Editing a minibinder against a YabP/YqfC family sporulation protein

The surface covered by the binder lay mainly along two strands of the target, a YabP/YqfC family sporulation protein from Hominifimenecus microfluidus. The binder was 65 residues long. Every structure and binding outcome described here was computed, and none was measured.

Target sequence: MERNMQEWRCREELLLMEAPVVTLTGQYQMRIENYRFLRSLRENEIQVQGKRCRLTIAGECLMVNYYTGEAMKISGRICSLHYQEV

Starting binder sequence: GEKIEIKIGGIPITATTENGKKIYDITFSNEVYRDENGKLKRLTSATITISPNKLSIEVEEEEVQ

In silico complex, binder last:
């Protein structure tokens, strides 16, 4: 019950803004949207370039399952997310 | 810079401003936490939306045994 109403409001706002959207599932899968390109990929660190920001995903055994113009999916042990406005 | 530390749905977040630019650090853990009703919860997923003016976090939780 709680999740649907809050999720709905956030989704509409995101579509109007060029903001990165990150969805973490079970701390082992992460989906990222609204980025420009994958900047670097290492087993313990993935950097993603957004329009006005840089995301750094830290973890263990990280890999990119798919990477398209719309979305990417990362799997592994995901420990942290660092956002830096650029 | 300014530094603020908060938790949302058991997720610790550090927000820092350096030279007028926002920095967010979000750490994920598998820890069980107690909600405002005293129930034990664990995260199953989190959706994080980040922009210079806004950090939004929506969580899905399950009650632990």
């Amino acid at each position: 019950m709680e999740r649907n109403m809050q999720e709905w409001r956030c989704r509409e706002e995101l579509l109007l803004m060029e903001a990165p959207v990150v969805t973490l599932t079970g701390q082992y899968q992460m989906r990222i949207e609204n980025y420009r390109f994958l900047r670097s990929l290492r087993e313990n660190e993935i950097q993603v370039q957004g329009k006005r920001c840089r995301l750094t995903i830290a973890g263990e055994c990280l890999m990119v399952n798919y990477y398209t113009g719309e979305a990417m999916k990362i799997s592994g042990r995901i420990c942290s997310l660092h956002y830096q406005e650029v | 810079g300014e530094k603020i530390e908060i938790k949302i749905g058991g997720i610790p977040i550090t927000a820092t401003t350096e030279n007028g630019k926002k920095i967010y650090d979000i750490t994920f853990s598998n820890e069980v936490y107690r909600d405002e009703n005293g129930k034990l919860k664990r995260l199953t997923s989190a959706t994080i939306t980040i922009s210079p003016n806004k950090l939004s976090i929506e969580v899905e939780e399950e009650e632990v045994q």

In the starting model, the binder's third strand and the following loop formed backbone hydrogen bonds with target E85, Y83, L81 and C79. Its fifth strand paired likewise with target G26, L24, V22 and P20. Each design was made from, and compared with, the best binder so far, called the template. All edits refer to binder residues.

Carrying K22R and A46P, design 1 was predicted to interact far more weakly than the template. No reliable pose emerged. Binder K22 had paired with target E85, and A46 with target L24. Proline lacks an amide hydrogen and may have disrupted the latter pairing, although the two edits were not separated.

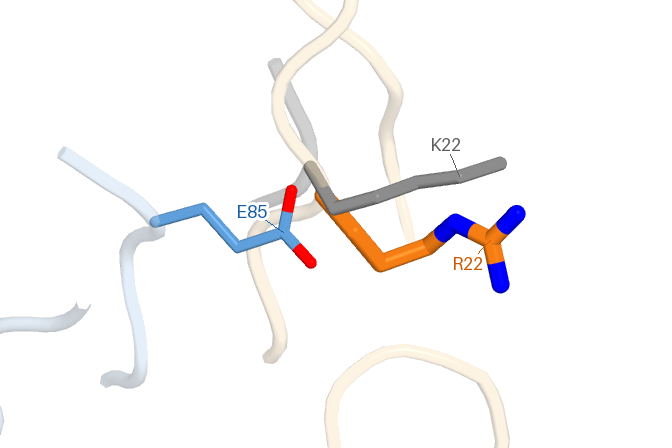
K22R beside target E85, with the old side chain gray, the new one orange and target residues blue. Each close-up shows one of several predicted models, with close polar atoms joined by dashes; the text counts only contacts that most of the models share.

Following K22R, D25A and E60Y, design 2 was expected to bind much less tightly. Its placement was uncertain. Alanine could not supply the hydrogen bond from binder D25 to target H82, nor tyrosine the salt bridge from binder E60 to target R3. K22R, shared with design 1, also remained a possible cause.

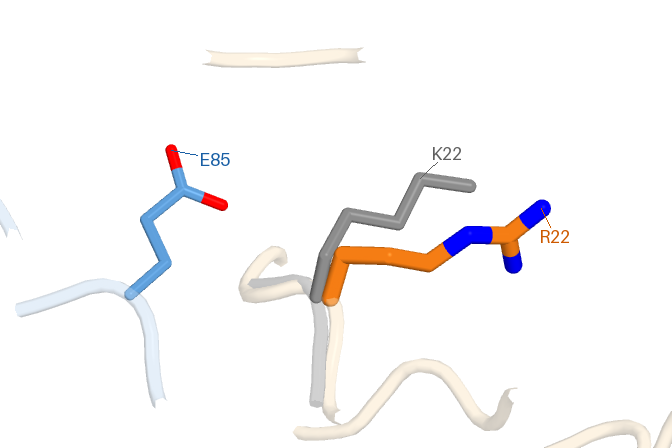
K22R near target E85, with the variant laid onto the earlier pose.

Y24R, D25K, S29F and N30L, in design 3, were expected to weaken binding greatly. The model found no dependable arrangement. The edits removed an aromatic ring that had rested on target Y83, replaced the partner of target H82, and put hydrophobic loop residues beside the polar target Q27.

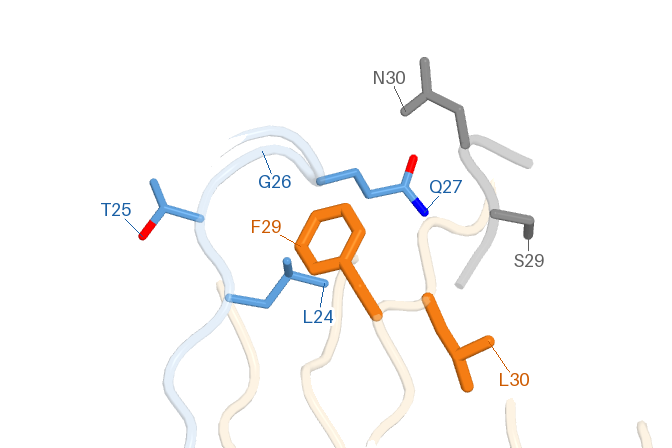
S29F and N30L overlaid on the earlier pose, near target L24, T25, G26 and Q27.

Applied in design 4, I48L and K54Y were predicted to benefit binding. Binder L48 kept the backbone bond to target V22. On the sixth strand, where lysine had made no lasting contact, Y54 lay against target R9 and hydrogen-bonded to it, plausibly suiting arginine better than another positive charge. Binder T47 also gained a hydrogen bond to target T23. This design became the template.

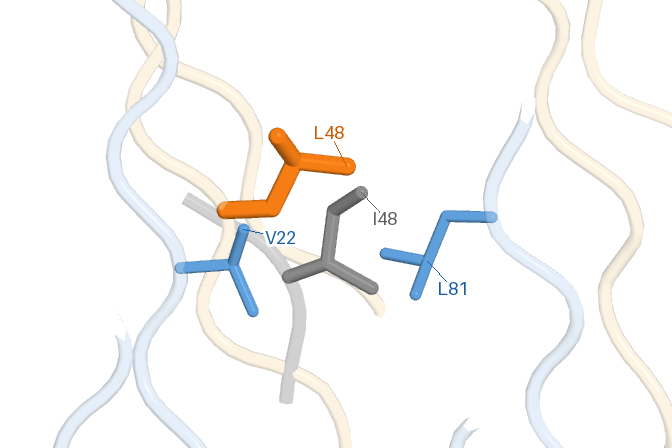
I48L beside target V22 and L81.

In design 5, with K22E, T44S and T49H, the binder's modelled hold was weaker. The pose changed: binder position 22 now paired with target G26 and position 44 with target E85, an exchange of partners. Binder position 49 moved from the fringe of target P20 and V21 to that of C79 and S80. Repulsion between the new glutamate and target E85 may have disfavored the original orientation.

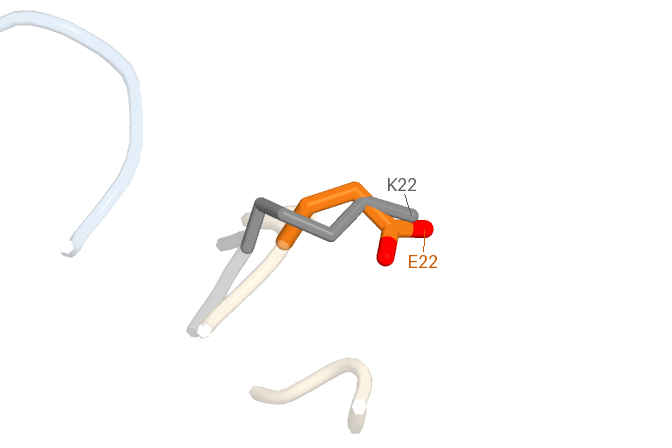
K22E with the old binder laid onto the new pose, where no target residue is near enough to draw.

Given I8V, N30Q, V59I and E61D, design 6 was expected to surpass the template in binding. Binder positions 8, 59 and 61 had no consistent target contact before or after. N30 had packed against target Q27 and made a backbone hydrogen bond to it, whereas Q30 only grazed it, and binder D25 lost its packing against target H82. The contacts did not explain the gain. All four edits were carried forward.

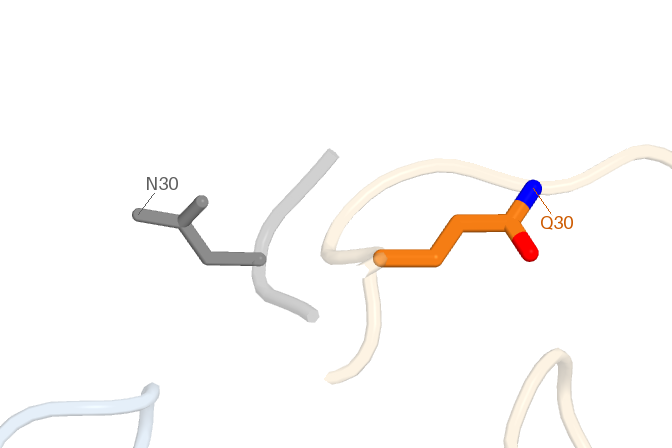
N30Q with the old binder laid onto the new pose and no target residue within drawing range.

With F28L, N53K and Y54F, design 7 formed a far weaker predicted interaction. It could not be placed with confidence. Binder F28 had reached from its loop into a largely hydrophobic patch of target L24, M30, I78, C79, S80 and L81, which the smaller leucine may have filled poorly. Binder N53 had been peripheral, and Y54, which lay on target L16 in this template, lost its hydroxyl.

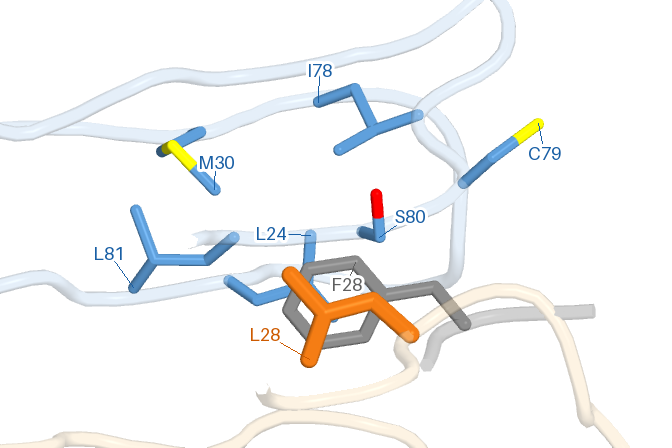
F28L among target L24, M30, I78, C79, S80 and L81.

After K7E, S29N and S56K, design 8 was predicted to bind more tightly. None of the new residues touched the target consistently, and the faint contact of binder S29 with target Q27 disappeared. The benefit may have been indirect, perhaps through the binder's own fold. This design replaced the template.

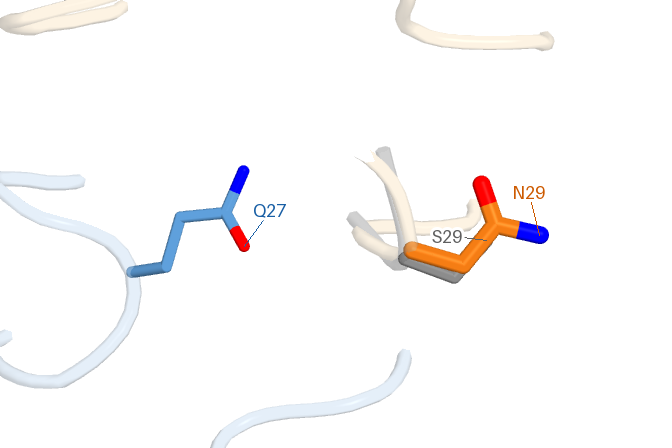
S29N near target Q27.

Y24K and Q30L, in design 9, were expected to weaken binding severely. No pose was well supported. Binder Y24 had both paired with and packed against target Y83, and a flexible, charged lysine probably replaced its ring poorly. Q30 had made a backbone bond to target Q27 in the template. Design 3 had also combined a basic residue at 24 with leucine at 30, so their effects remained entangled.

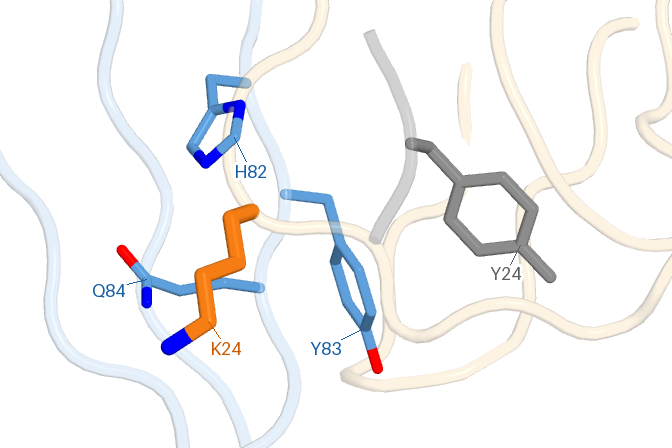
Y24K superimposed on the earlier pose, beside target H82, Y83 and Q84.

Applied in design 10, D25K, I26P and L48M were predicted to be highly detrimental to binding. Binder K25 lay against target H82 without the aspartate's hydrogen bond. P26 retained packing and a backbone bond with target L81, M48 still paired with target V22, and binder I23 and F28 added packing on target H82 and Q27, respectively. The lost bond, or strain from proline in a strand, may have outweighed these additions.

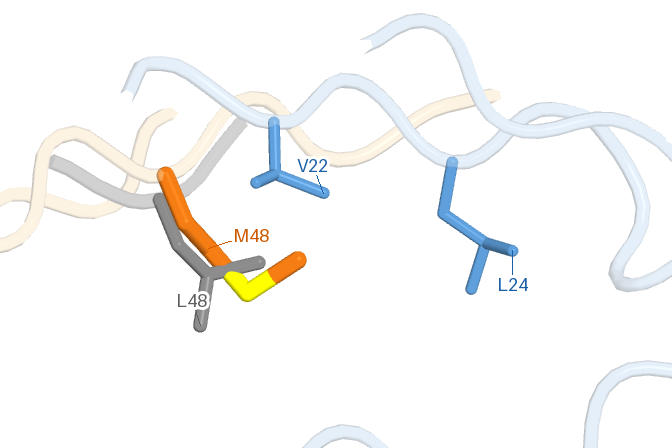
L48M beside target V22 and L24.

In design 11, bearing K21Y and L48I, the computed hold on the target was weaker. The pose shifted, although binder Y21 packed against target E85 and V86 as lysine had, and I48 still paired with target V22. Losing a positive charge near the target's acidic end may have mattered, as may undoing I48L.

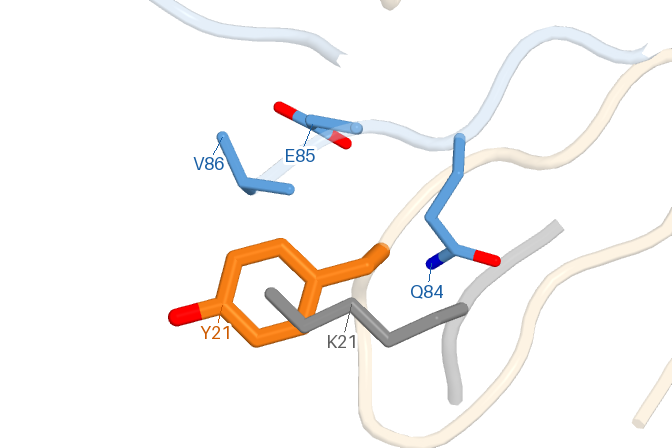
K21Y near target Q84, E85 and V86.

Given L48H and P52E, design 12 was expected to fall far short of the template in binding. Binder H48 kept the backbone bond to target V22 but brought a polar ring beside that hydrophobic residue. In the loop, E52 packed against target E85 as proline had, now placing two negative charges together. Either mismatch could have outweighed the packing that binder D25 regained on target H82.

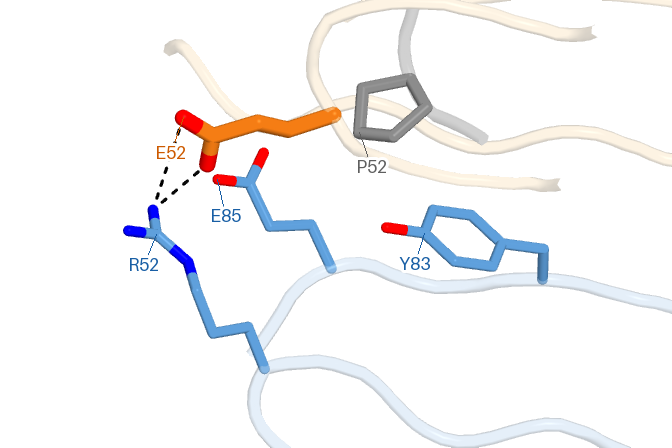
P52E beside target R52, Y83 and E85.

Carrying I13V, K22I, I23V and L48I, design 13 had a weaker predicted interaction than the template. Binder V13 stayed off the interface, V23 remained marginal, and I48 kept its pairing. I22 preserved the backbone bonds to target E85 and added packing there and on target Y83. Binder I6 and Y54 gained packing on target W8 and R9, respectively, and binder K41 formed a salt bridge with target E2. These extra contacts left the decline unexplained, though design 11 had also contained L48I.

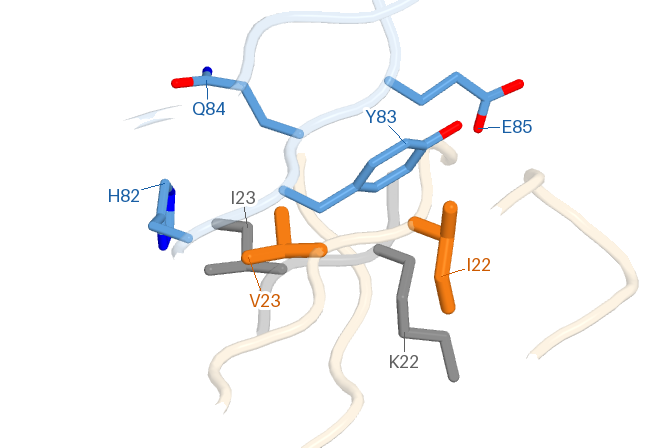
K22I and I23V along target H82, Y83, Q84 and E85.

Following I26V, T27A, T47E and T49S, design 14 was expected to bind far less tightly. The shorter binder V26 kept its backbone bond to target L81 but no longer packed against it. Binder E47 lay on target V21 and lost the threonine's hydrogen bond to target T23. Positions 27 and 49 remained peripheral, so the two lost contacts seemed the likelier causes.

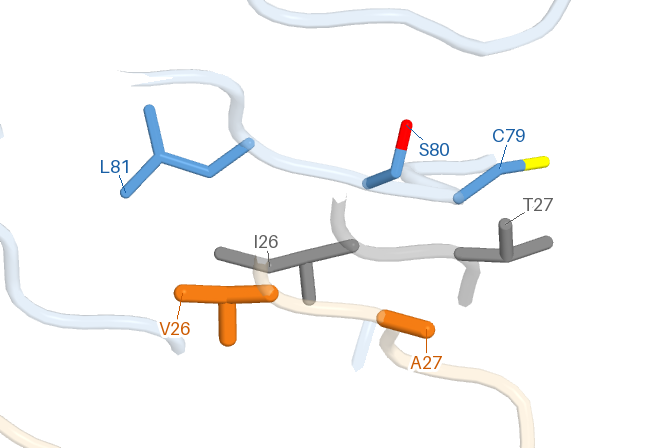
I26V and T27A beside target C79, S80 and L81.

K21N, D25E, I26V and L48N, in design 15, were expected to reduce binding sharply. The pose was unresolved. The edits removed the lysine beside target E85, lengthened the partner of target H82, shortened that of target L81 and put a polar amide opposite target V22. Any of these could have contributed.

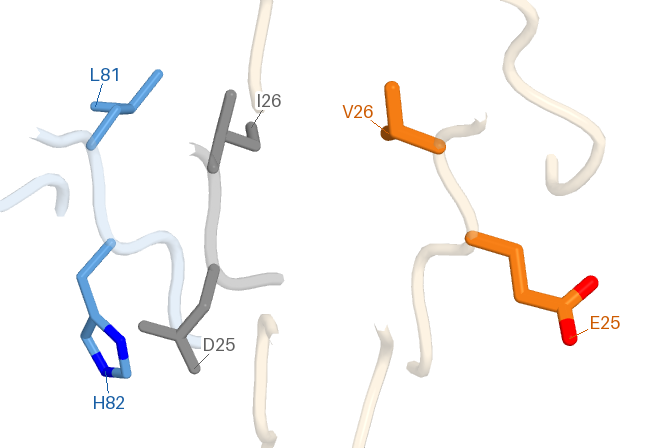
I26V and D25E near target L81 and H82, with the variant placed on the earlier pose.

Applied in design 16, K21V, F28V, Q30I and L48Q were predicted to be very harmful to binding. No convincing complex formed. Valine probably reached little of the hydrophobic patch that binder F28 had covered. The binder also lost its lysine by target E85, its polar residue by target Q27 and its leucine opposite target V22.

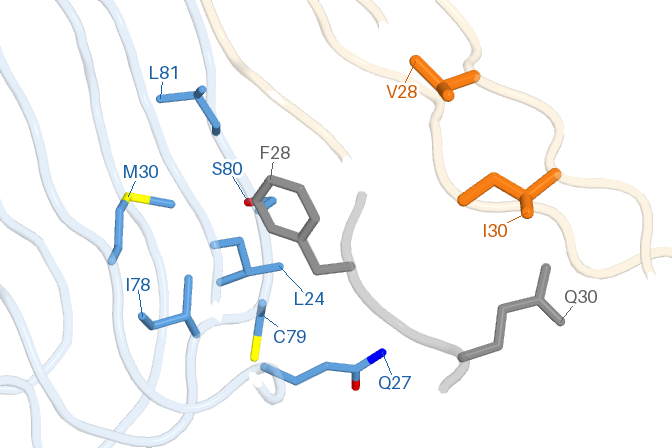
F28V and Q30I overlaid on the earlier pose, with target L24, Q27, M30, I78, C79, S80 and L81.

In design 17, with G20A, F28D and P52G, the predicted hold was much weaker. The binder's position was again uncertain. Aspartate at 28 would have pressed a charge into the target's hydrophobic patch, and glycine at 52 lacked the ring that had rested on target E85. Binder G20 had only brushed that residue.

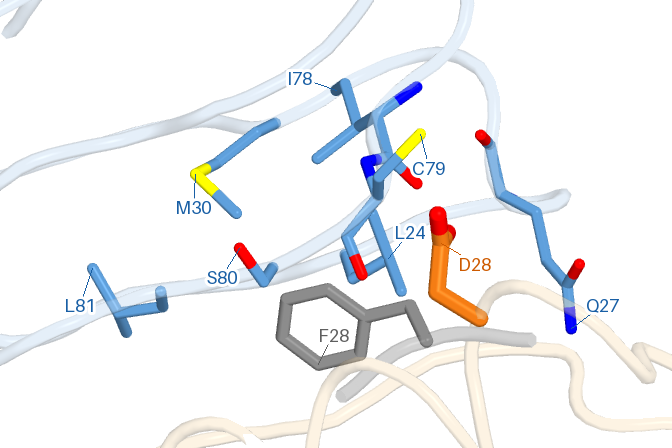
F28D laid onto the earlier pose, among target L24, Q27, M30, I78, C79, S80 and L81.

Given F28L, A46H and P52N, design 18 was expected to bind far worse than the template. It yielded no trustworthy pose. Leucine again replaced the phenylalanine in the hydrophobic patch, bulky histidine may have crowded the pairing with target L24, and asparagine displaced the proline against target E85.

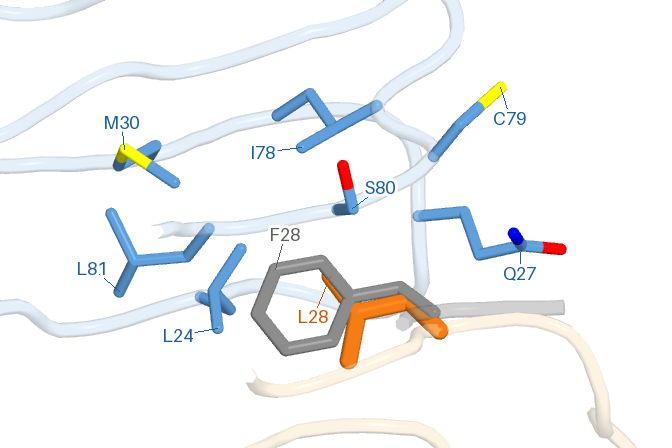
F28L with target L24, Q27, M30, I78, C79, S80 and L81.

Carrying I26E, A46V, T47W and P52I, design 19 was predicted to interact much more weakly. Its pose could not be established. Glutamate put a charge where isoleucine had packed on target L81, and tryptophan replaced the hydroxyl-bearing partner of target T23. The binder residues by target L24 and E85 also changed, leaving no single identifiable cause.

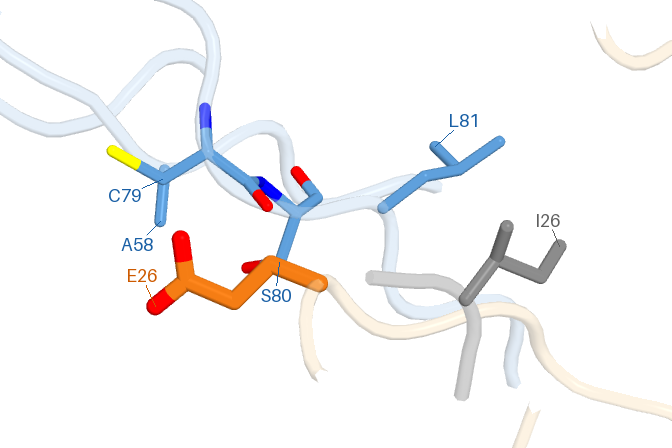
I26E superimposed on the earlier pose, near target A58, C79, S80 and L81.

The best binder overall was design 8, which combined K7E, I8V, S29N, N30Q, I48L, K54Y, S56K, V59I and E61D. Its interface was modelled with confidence, and its predicted binding was far better than that of the starting binder.

Final binder sequence: GEKIEIEVGGIPITATTENGKKIYDITFNQEVYRDENGKLKRLTSATLTISPNYLKIEIEDEEVQ

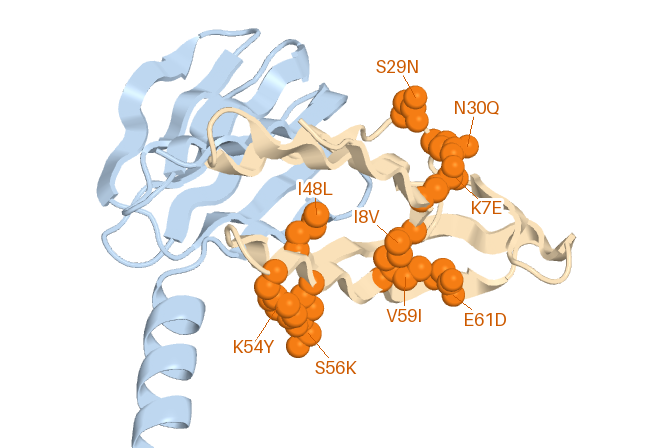
The final complex, with the target pale blue, the binder pale orange and side chains that differ from the start as orange spheres.

The predictions favored a binder that paired with both target strands: binder K22, Y24, I26 and F28 with target E85, Y83, L81 and C79, and binder T44, A46, L48 and I50 with target G26, L24, V22 and P20. Because edits always came in groups, the side-chain preferences were inferences. The favored hydrophobic set comprised phenylalanine at 28 in the patch around target L24, M30 and I78, isoleucine at 26 against target L81, tyrosine at 24 and isoleucine at 50 against target Y83, leucine at 48, and tyrosine at 54 near target L16. Binder D25 and T47 supplied short polar partners for target H82 and T23, while lysines at 21 and 22 and proline at 52 flanked target E85. The predictions argued against proline within the pairing strands, smaller or charged residues at 24, 26 and 28, polar residues at 48, hydrophobic residues at 30, and negative charge beside target E85.